The target was an HTH cro/C1-type domain-containing protein: MSKELKIIKAKIKTRLIELDMTQSELAKQVFVAPSVISELLKYGKGSDYVKEKVVDILGIENPWINH

The starting binder was a nanobody, numbered sequentially along its chain: DVQLVESGGGLVQAGGSLRVSCAASGRTSSIDILGWFRQAPGKEREFVAAIYGRDDSTYYADSVKGRFTISRDSAKNTVYLQMNSLKPEDTAVYYCAALPKPSSSYSRGSILKIYWGQGTQVTVSS

This is the structural model for those sequences.
């Protein structure tokens, strides 16, 4: 819904396409149910640990960090 | 170079309880997350529960919350899954899984190798 969340979602979705990785596979790599990844993308909700693991796996700059 | 060995599977009646165990050996200091997945016939392997090495926090799939408990004896690198109120739908091969800590700077943007055990069968009869 928010502009920031749409940008974050787009970065993650683009990177998944580049890696030929599904959201389900990302969830496996983080050791969470697929719904945890879905909620992260839809609402921006998730623990700092889940967010850190997602950016490590995808190899992107952490989009949740403000300057 | 992490080895995972599951034990404790078996046949149990619906409503019963069972505890499965996973012993980790080898380079266990490199493990970041330990957890359980399961695979029923004709279905994909699905997440069940995890315990995070950083702070021992736990996470469960919705289908097992309130019935299953993951715990760890960190001194022996053994993880347990206590399964209560078992249902026939819980019938599956249960796999222990370990995610290593990322190695140095080269592992970013790569799918990390998940280490898997050989699995232990849990069968819940009605």
């Amino acid at each position: 819904m928010s502009k920031e969340l749409k940008i974050i979602k787009a970065k993650i979705k683009t990177r998944l396409i580049e890696l030929d990785m599904t959201q389900s596979e990302l969830a496996k790599q983080v050791f969470v149910a697929p719904s945890v990844i879905s909620e992260l993308l839809k609402y921006g909700k998730g623990s700092d640990y889940v967010k850190e693991k997602v950016v490590d796996i995808l190899g992107i700059e952490n989009p949740w960090i403000n300057h | 170079d992490v080895q995972l060995v599951e034990s404790g599977g078996g046949l149990v009646q619906a409503g019963g309880s069972l505890r499965v165990s996973c012993a980790a050996s080898g380079r266990t200091s490199s493990i970041d997350i330990l957890g359980w997945f399961r695979q029923a016939p004709g279905k994909e392997r699905e997440f069940v529960a995890a315990i995070y090495g950083r702070d021992d926090s736990t996470y469960y799939a919705d289908s097992v919350k309130g019935r299953f408990t993951i715990s760890r004896d960190s001194a022996k690198n053994t993880v347990y899954l206590q399964m209560n109120s078992l249902k026939p739908e819980d019938t599956a091969v249960y796999y222990c899984a370990a995610l290593p800590k990322p190695s140095s700077s080269y592992s970013r943007g790569s799918i990390l190798k998940i280490y898997w055990g050989q699995g232990t069968q849990v069968t819940v009869s009605s």

Every structure and outcome here was computed, so better and worse refer to predictions and never to measured affinities.

The first mutant was Y52F+A97S. The binder's Y52, in CDR2, rested against target Y49, and its A97, in CDR3, met target F31. The thing to know about this pair is that it weakened the predicted interaction. No reliable binding pose emerged. Losing the tyrosine hydroxyl or putting a polar serine beside a phenyl ring could each have been responsible. The starting design remained the parent sequence, the best so far and the basis for the next mutant.

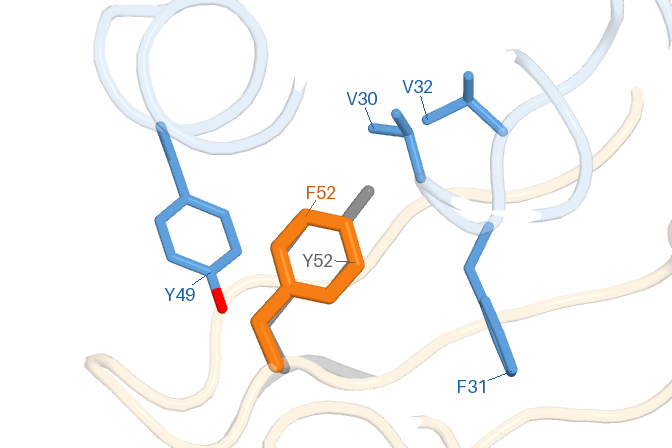
Y52F beside target V30, F31, V32 and Y49, with the old side chain gray, the new one orange and target residues blue. Here and below, any dashes link polar atoms that lie close in one sampled model; a bond that most other predictions lack is treated as absent in the text.

Next came A50M, at a CDR2 alanine that touched target F31. For this variant, binding was predicted to deteriorate sharply. The binder could not be placed with confidence, perhaps because methionine needed more room than there was beside the ring.

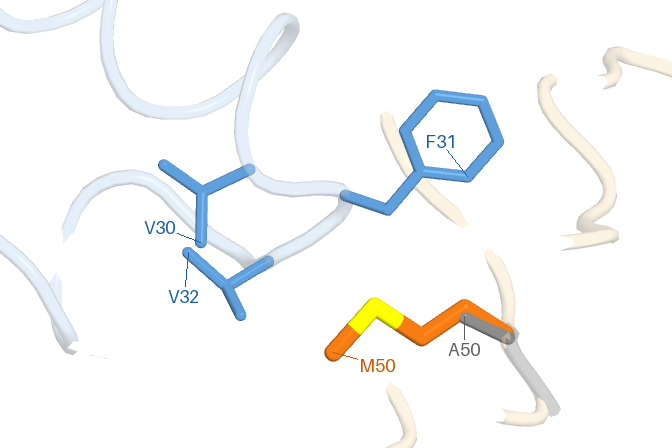
A50M laid onto the earlier design's pose, with target V30, F31 and V32.

A50Y+L112R changed the same alanine along with CDR3's L112, whose backbone hydrogen-bonded to target Q29. As a result, predicted affinity decreased. Again there was no trustworthy pose. Crowding of target F31 was plausible, though the arginine may have contributed.

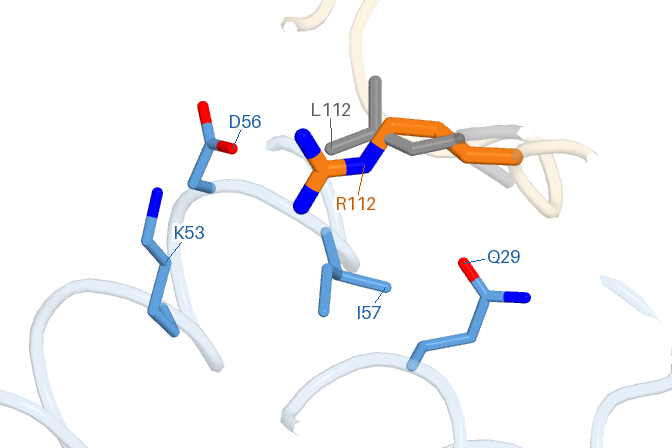
L112R with target Q29, K53, D56 and I57.

In G35L+Y59D, the CDR1 glycine had only grazed target F31, while the CDR2 tyrosine had covered target V32, A33 and V36. The complex was expected to be much looser than with the parent sequence. Its geometry was unresolved, but a charged aspartate would be a poor match for that nonpolar patch, and leucine may have crowded the ring.

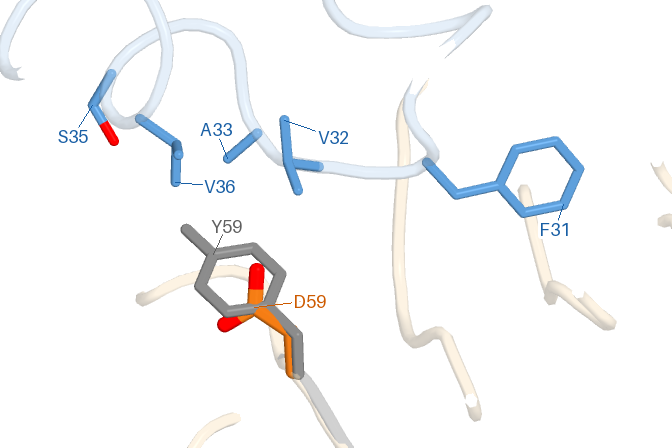
Y59D laid onto the earlier design's pose, with target F31, V32, A33, S35 and V36.

G53L+D56G altered two CDR2 residues that had no lasting contact with the target. Grafting them onto the parent sequence improved its predicted grip. Neither new residue made a steady contact, but their neighbours gained some. Binder Y52 hydrogen-bonded to the backbone of target V30 and leaned on target V50, and binder D55 met target Y49, while binder Y59 left target V36. Moving the glycine may have let the loop settle differently. Both substitutions were carried forward.

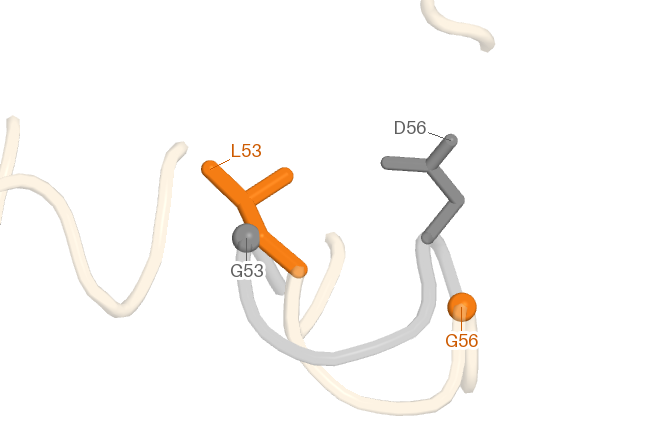
G53L+D56G, with no target residue near enough to draw.

A50N again replaced the alanine facing target F31. Per the model, binding moved downward from the new parent sequence. Asparagine kept that contact and added a hydrogen bond to the same residue's backbone, but binder Y52 and Y59 came off target V50, and binder R108 lost a salt bridge to target D56. All three larger residues tried here belonged to poorer designs, suggesting that this spot suited a small side chain.

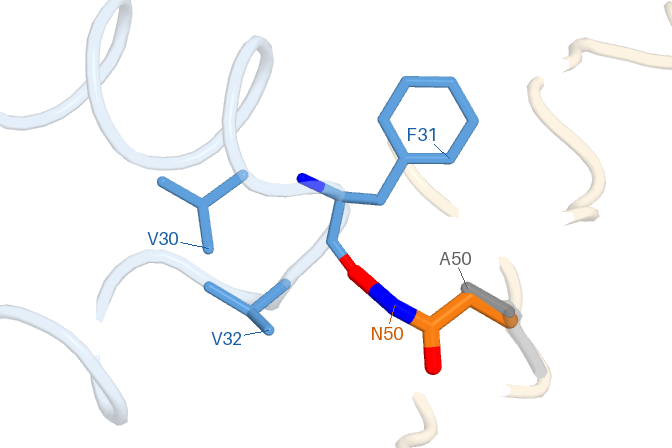
A50N with target V30, F31 and V32.

D55Y+A98R changed a CDR2 aspartate lying against target Y49 and a CDR3 alanine at the fringe of target F31. The point about this mutant is that it greatly weakened the modelled interaction. It gave no dependable pose, so I can only suggest that a long, charged arginine fitted badly near the phenyl ring, or that the tyrosine was too bulky.

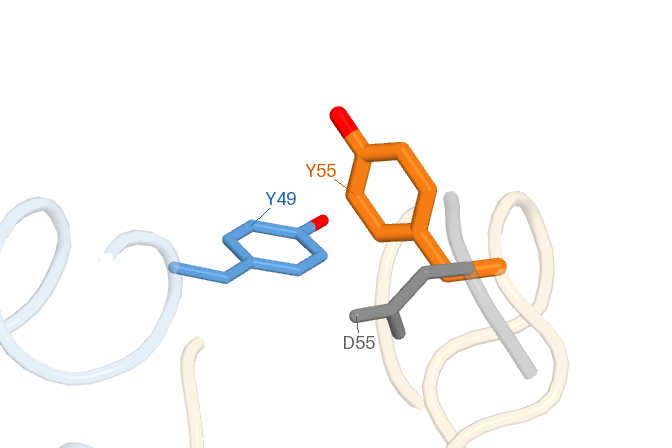
D55Y laid onto the earlier design's pose, with target Y49.

Then came Y52L+R108M. By now binder Y52 touched target V32, Y49, V50 and K53, besides bonding to the V30 backbone. CDR3's R108 paired with target D56 and hydrogen-bonded to the backbone of target I60. For this variant, computed binding deteriorated severely, and no clear pose was found. Neither replacement could supply the old polar bonds, a likely cost at either site.

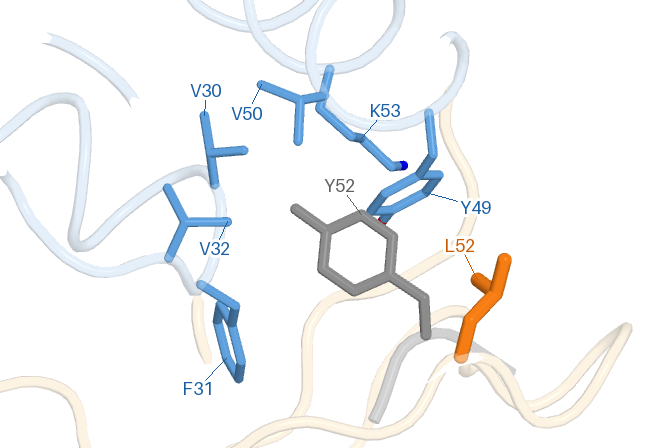
Y52L with target V30, F31, V32, Y49, V50 and K53.

I33H+D55T replaced a CDR1 isoleucine on target F31 and the aspartate on target Y49. As a result, expected affinity fell steeply. The pose was uncertain. Polar histidine may have been a poorer partner for the ring than isoleucine, but its effect could not be separated from the threonine's.

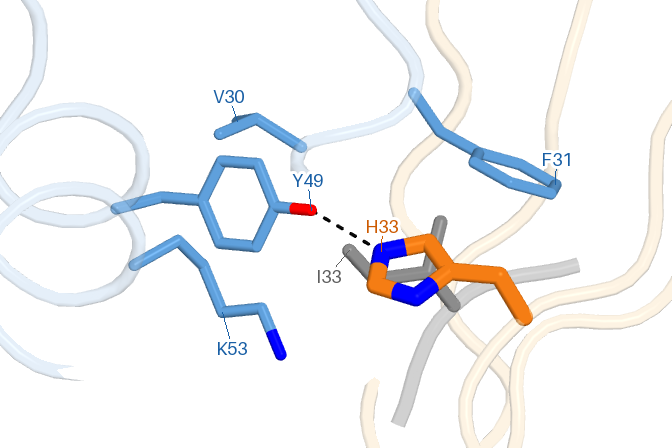
I33H with target V30, F31, Y49 and K53.

S104G removed a CDR3 side chain that had no consistent target contact. The resulting complex was predicted to be tighter than with the parent sequence. Glycine made no steady contact either, but binder P102 now met target D56, binder D32 lay against target K53, and the backbone of binder R54 hydrogen-bonded to target Y49. Binder R108 gave up its salt bridge to target D56. Glycine's backbone freedom may have eased the fit, and S104G joined the parent sequence.

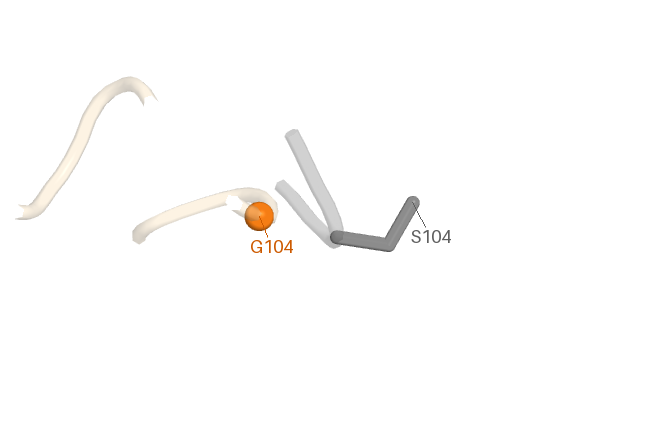
S104G, with the old binder laid onto the new pose and no target residue close enough to draw.

In L34M+R54M, CDR1's L34 had only brushed target F31, whereas CDR2's R54 had held target Y49 and formed a salt bridge with target E52. Adding these substitutions loosened the modelled grip. M34 still just brushed the ring, but M54 had no steady contact. Binder D32 lost a hydrogen bond to target Y49, and both it and binder I33 stopped packing against target K53. Losing arginine's charge pairing seemed the likelier cause.

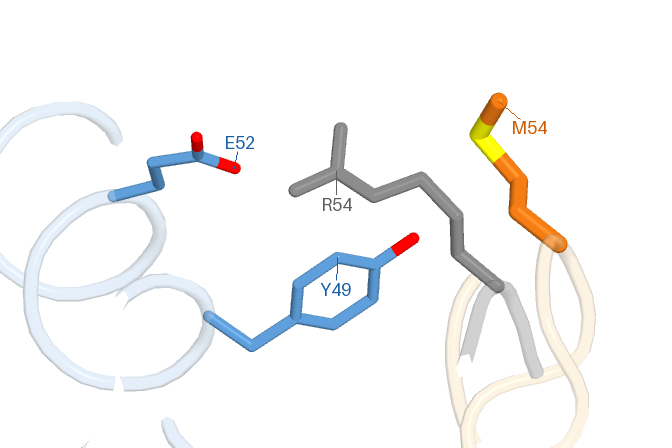
R54M with target Y49 and E52.

R54S+G56D replaced the same arginine and restored aspartate at binder position 56, where glycine had no regular contact. Per the model, binding moved far downward. Neither new residue engaged the target steadily. Binder D32 suffered the same losses, and the backbone of framework R45 lost a hydrogen bond to target K28. Serine could not replace the salt bridge, and the aspartate may have undone the earlier loop adjustment.

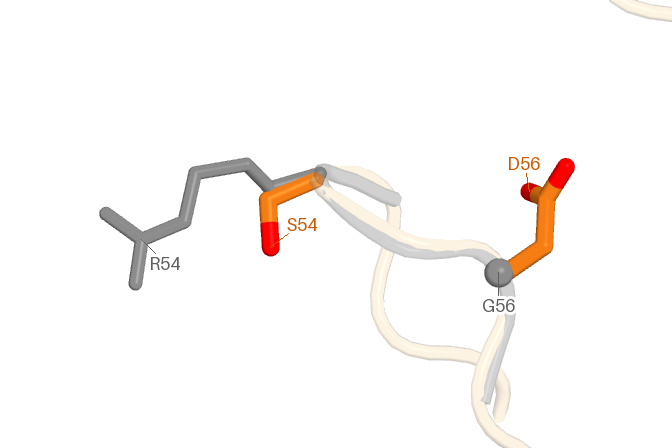
R54S+G56D, with the old binder laid onto the new pose and no target residue within drawing range.

D32S+L99V followed. CDR1's D32 hydrogen-bonded to target Y49 and formed a salt bridge with target K53, though it sat near the target's acidic E52 and D56. CDR3's L99 touched target F31. What matters about this pair is that it weakened the predicted interaction a great deal. No convincing pose remained. Any relief from charge repulsion was apparently outweighed by losing the salt bridge, shortening the leucine, or both.

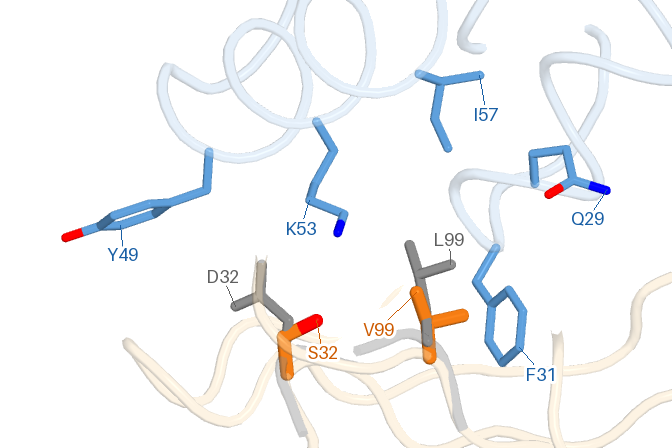
D32S+L99V with target Q29, F31, Y49, K53 and I57.

Y52L was then tried alone, at the tyrosine that spanned target V30, V32, Y49, V50 and K53. For this variant, binding was expected to deteriorate greatly. Leucine kept only target Y49. Binder I33 and Y59 gained contact with that residue, but binder D32 lost a hydrogen bond to it, and packing on target K53 thinned. This time the damage belonged to position 52, probably because leucine lacked both the broad ring and the hydroxyl.

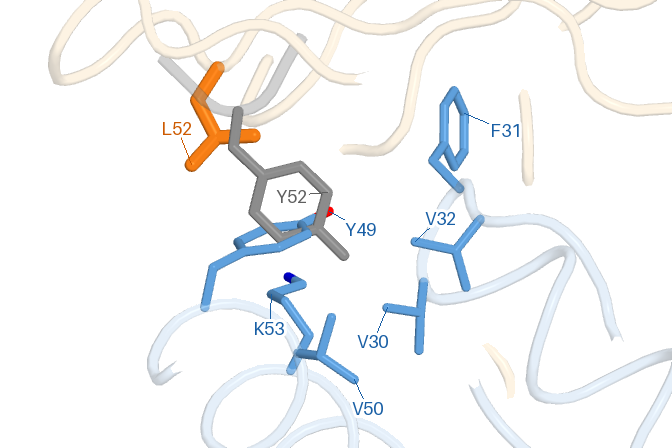
Y52L among target V30, F31, V32, Y49, V50 and K53.

A97V added two methyl groups to the CDR3 alanine against target F31. As a result, computed affinity dropped sharply, with no reliable pose. Together with the earlier serine-bearing mutant, this suggested a snug, nonpolar space suited to alanine.

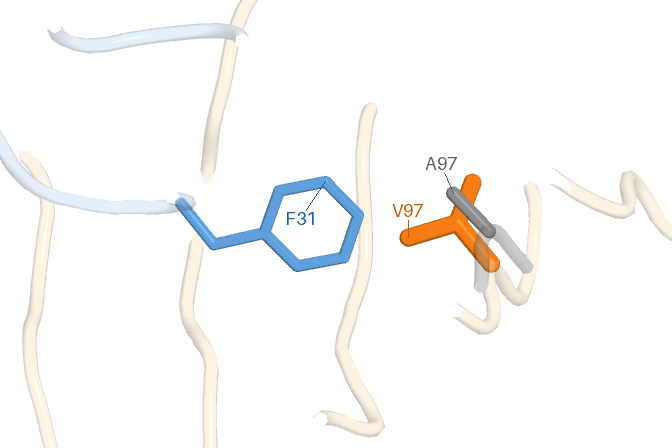
A97V with target F31.

T58L+S107Y changed a CDR2 threonine with no stable target contact and a CDR3 serine that skimmed target G59. This complex was modelled as tighter than with the parent sequence. Neither new side chain held the target steadily, and the contacts did not explain the gain. Both substitutions were kept.

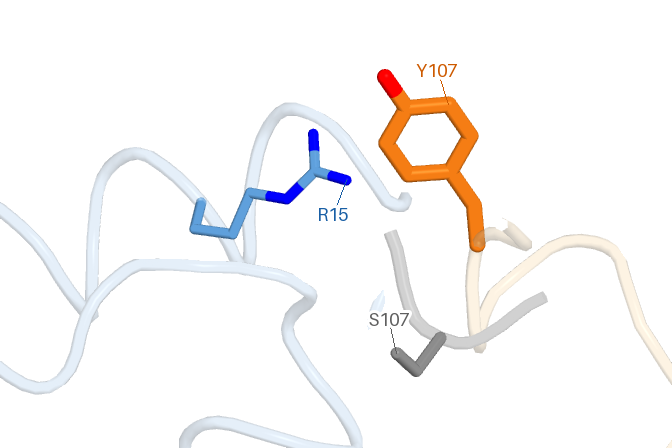
S107Y with target R15, the old binder laid onto the new pose.

L53V+K113P involved a CDR2 leucine just within reach of target Y49 and a CDR3 lysine with no persistent contact. Grafting them onto the parent sequence greatly loosened its predicted grip. Contacts at those positions were unchanged, but binder D32 and R54 lost backbone hydrogen bonds to target Y49, and binder P102 left target D56. Branched valine or rigid proline may have distorted a loop.

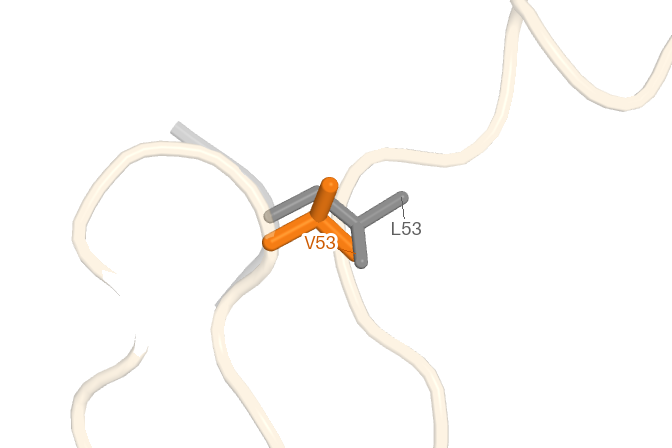
L53V, with no target residue near enough to show.

L53R+G56D changed that leucine again, along with the nearby glycine, which had no steady target partner. Per the model, binding moved steeply downward. Neither replacement made lasting contact. The backbone of binder L112 gained a hydrogen bond to target Q29, but binder D32 lost its backbone bond to target Y49 and its packing on target Y49 and K53. A change in CDR2's shape may have spread to CDR1.

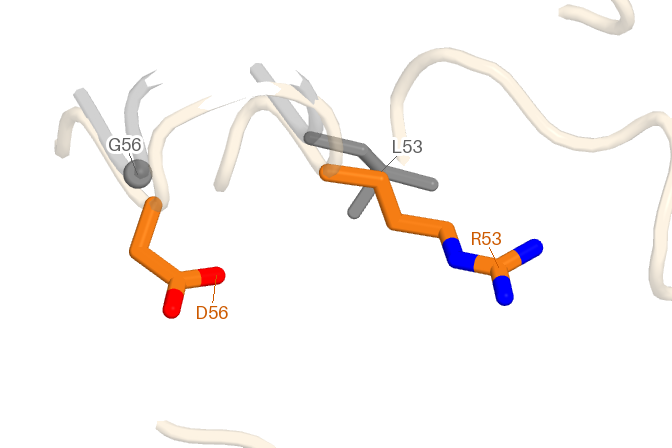
L53R+G56D, with no target residue close enough to appear.

L99H+G104S replaced the leucine on target F31 and returned the noncontacting CDR3 glycine to serine. The thing to know here is that the predicted interaction weakened. Yet histidine touched target F31, K53 and I57 and hydrogen-bonded to the backbone of target Q29, while the backbone of binder P100 bonded to target K53. The cost of burying a polar ring, or of giving up the helpful glycine, may have outweighed those additions.

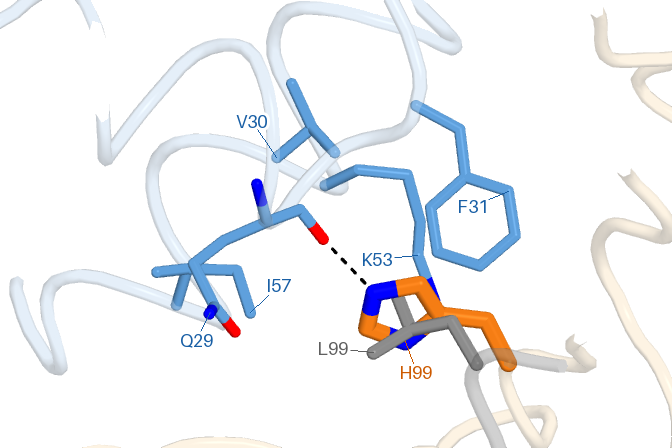
L99H with target Q29, V30, F31, K53 and I57.

The best design overall carried G53L+D56G+T58L+S104G+S107Y: DVQLVESGGGLVQAGGSLRVSCAASGRTSSIDILGWFRQAPGKEREFVAAIYLRDGSLYYADSVKGRFTISRDSAKNTVYLQMNSLKPEDTAVYYCAALPKPSGSYYRGSILKIYWGQGTQVTVSS

It was predicted to bind far better than the starting nanobody, with moderate confidence in the modelled interface.

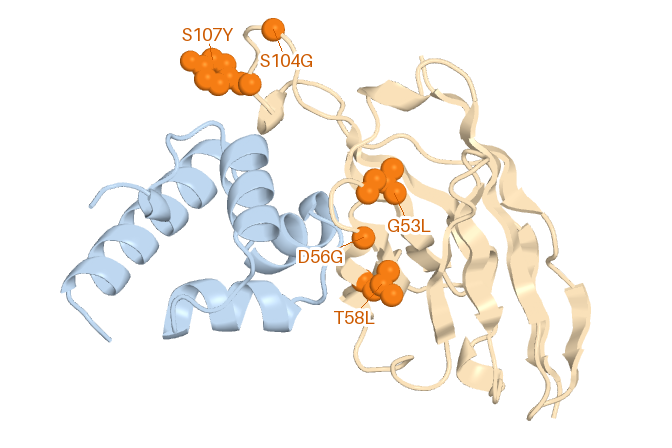
The final complex, with the target pale blue, the binder pale orange and side chains that differ from the start as orange spheres.

So what did this target want? The predictions favored a close, nonpolar enclosure for target F31, built from binder I33, F37, F47, L99 and I114, with small alanines at 50 and 97. They favored tyrosine at binder 52, bonding to the target's V30 backbone while covering its Y49 and neighbours, and an aromatic Y59 over the target's valines. They also appeared to favor complementary charges, binder D32 for target K53 and binder R54 for target E52, although positions 32, 54 and 59 were never changed alone.

The predicted gains came from loop positions with little direct contact, most clearly glycine at binder 104, and also the pairs L53 with G56 and L58 with Y107. The predictions argued against enlarging the alanines beside target F31, trading binder Y52 for leucine, or accepting a new hydrogen bond at the expense of the surrounding fit.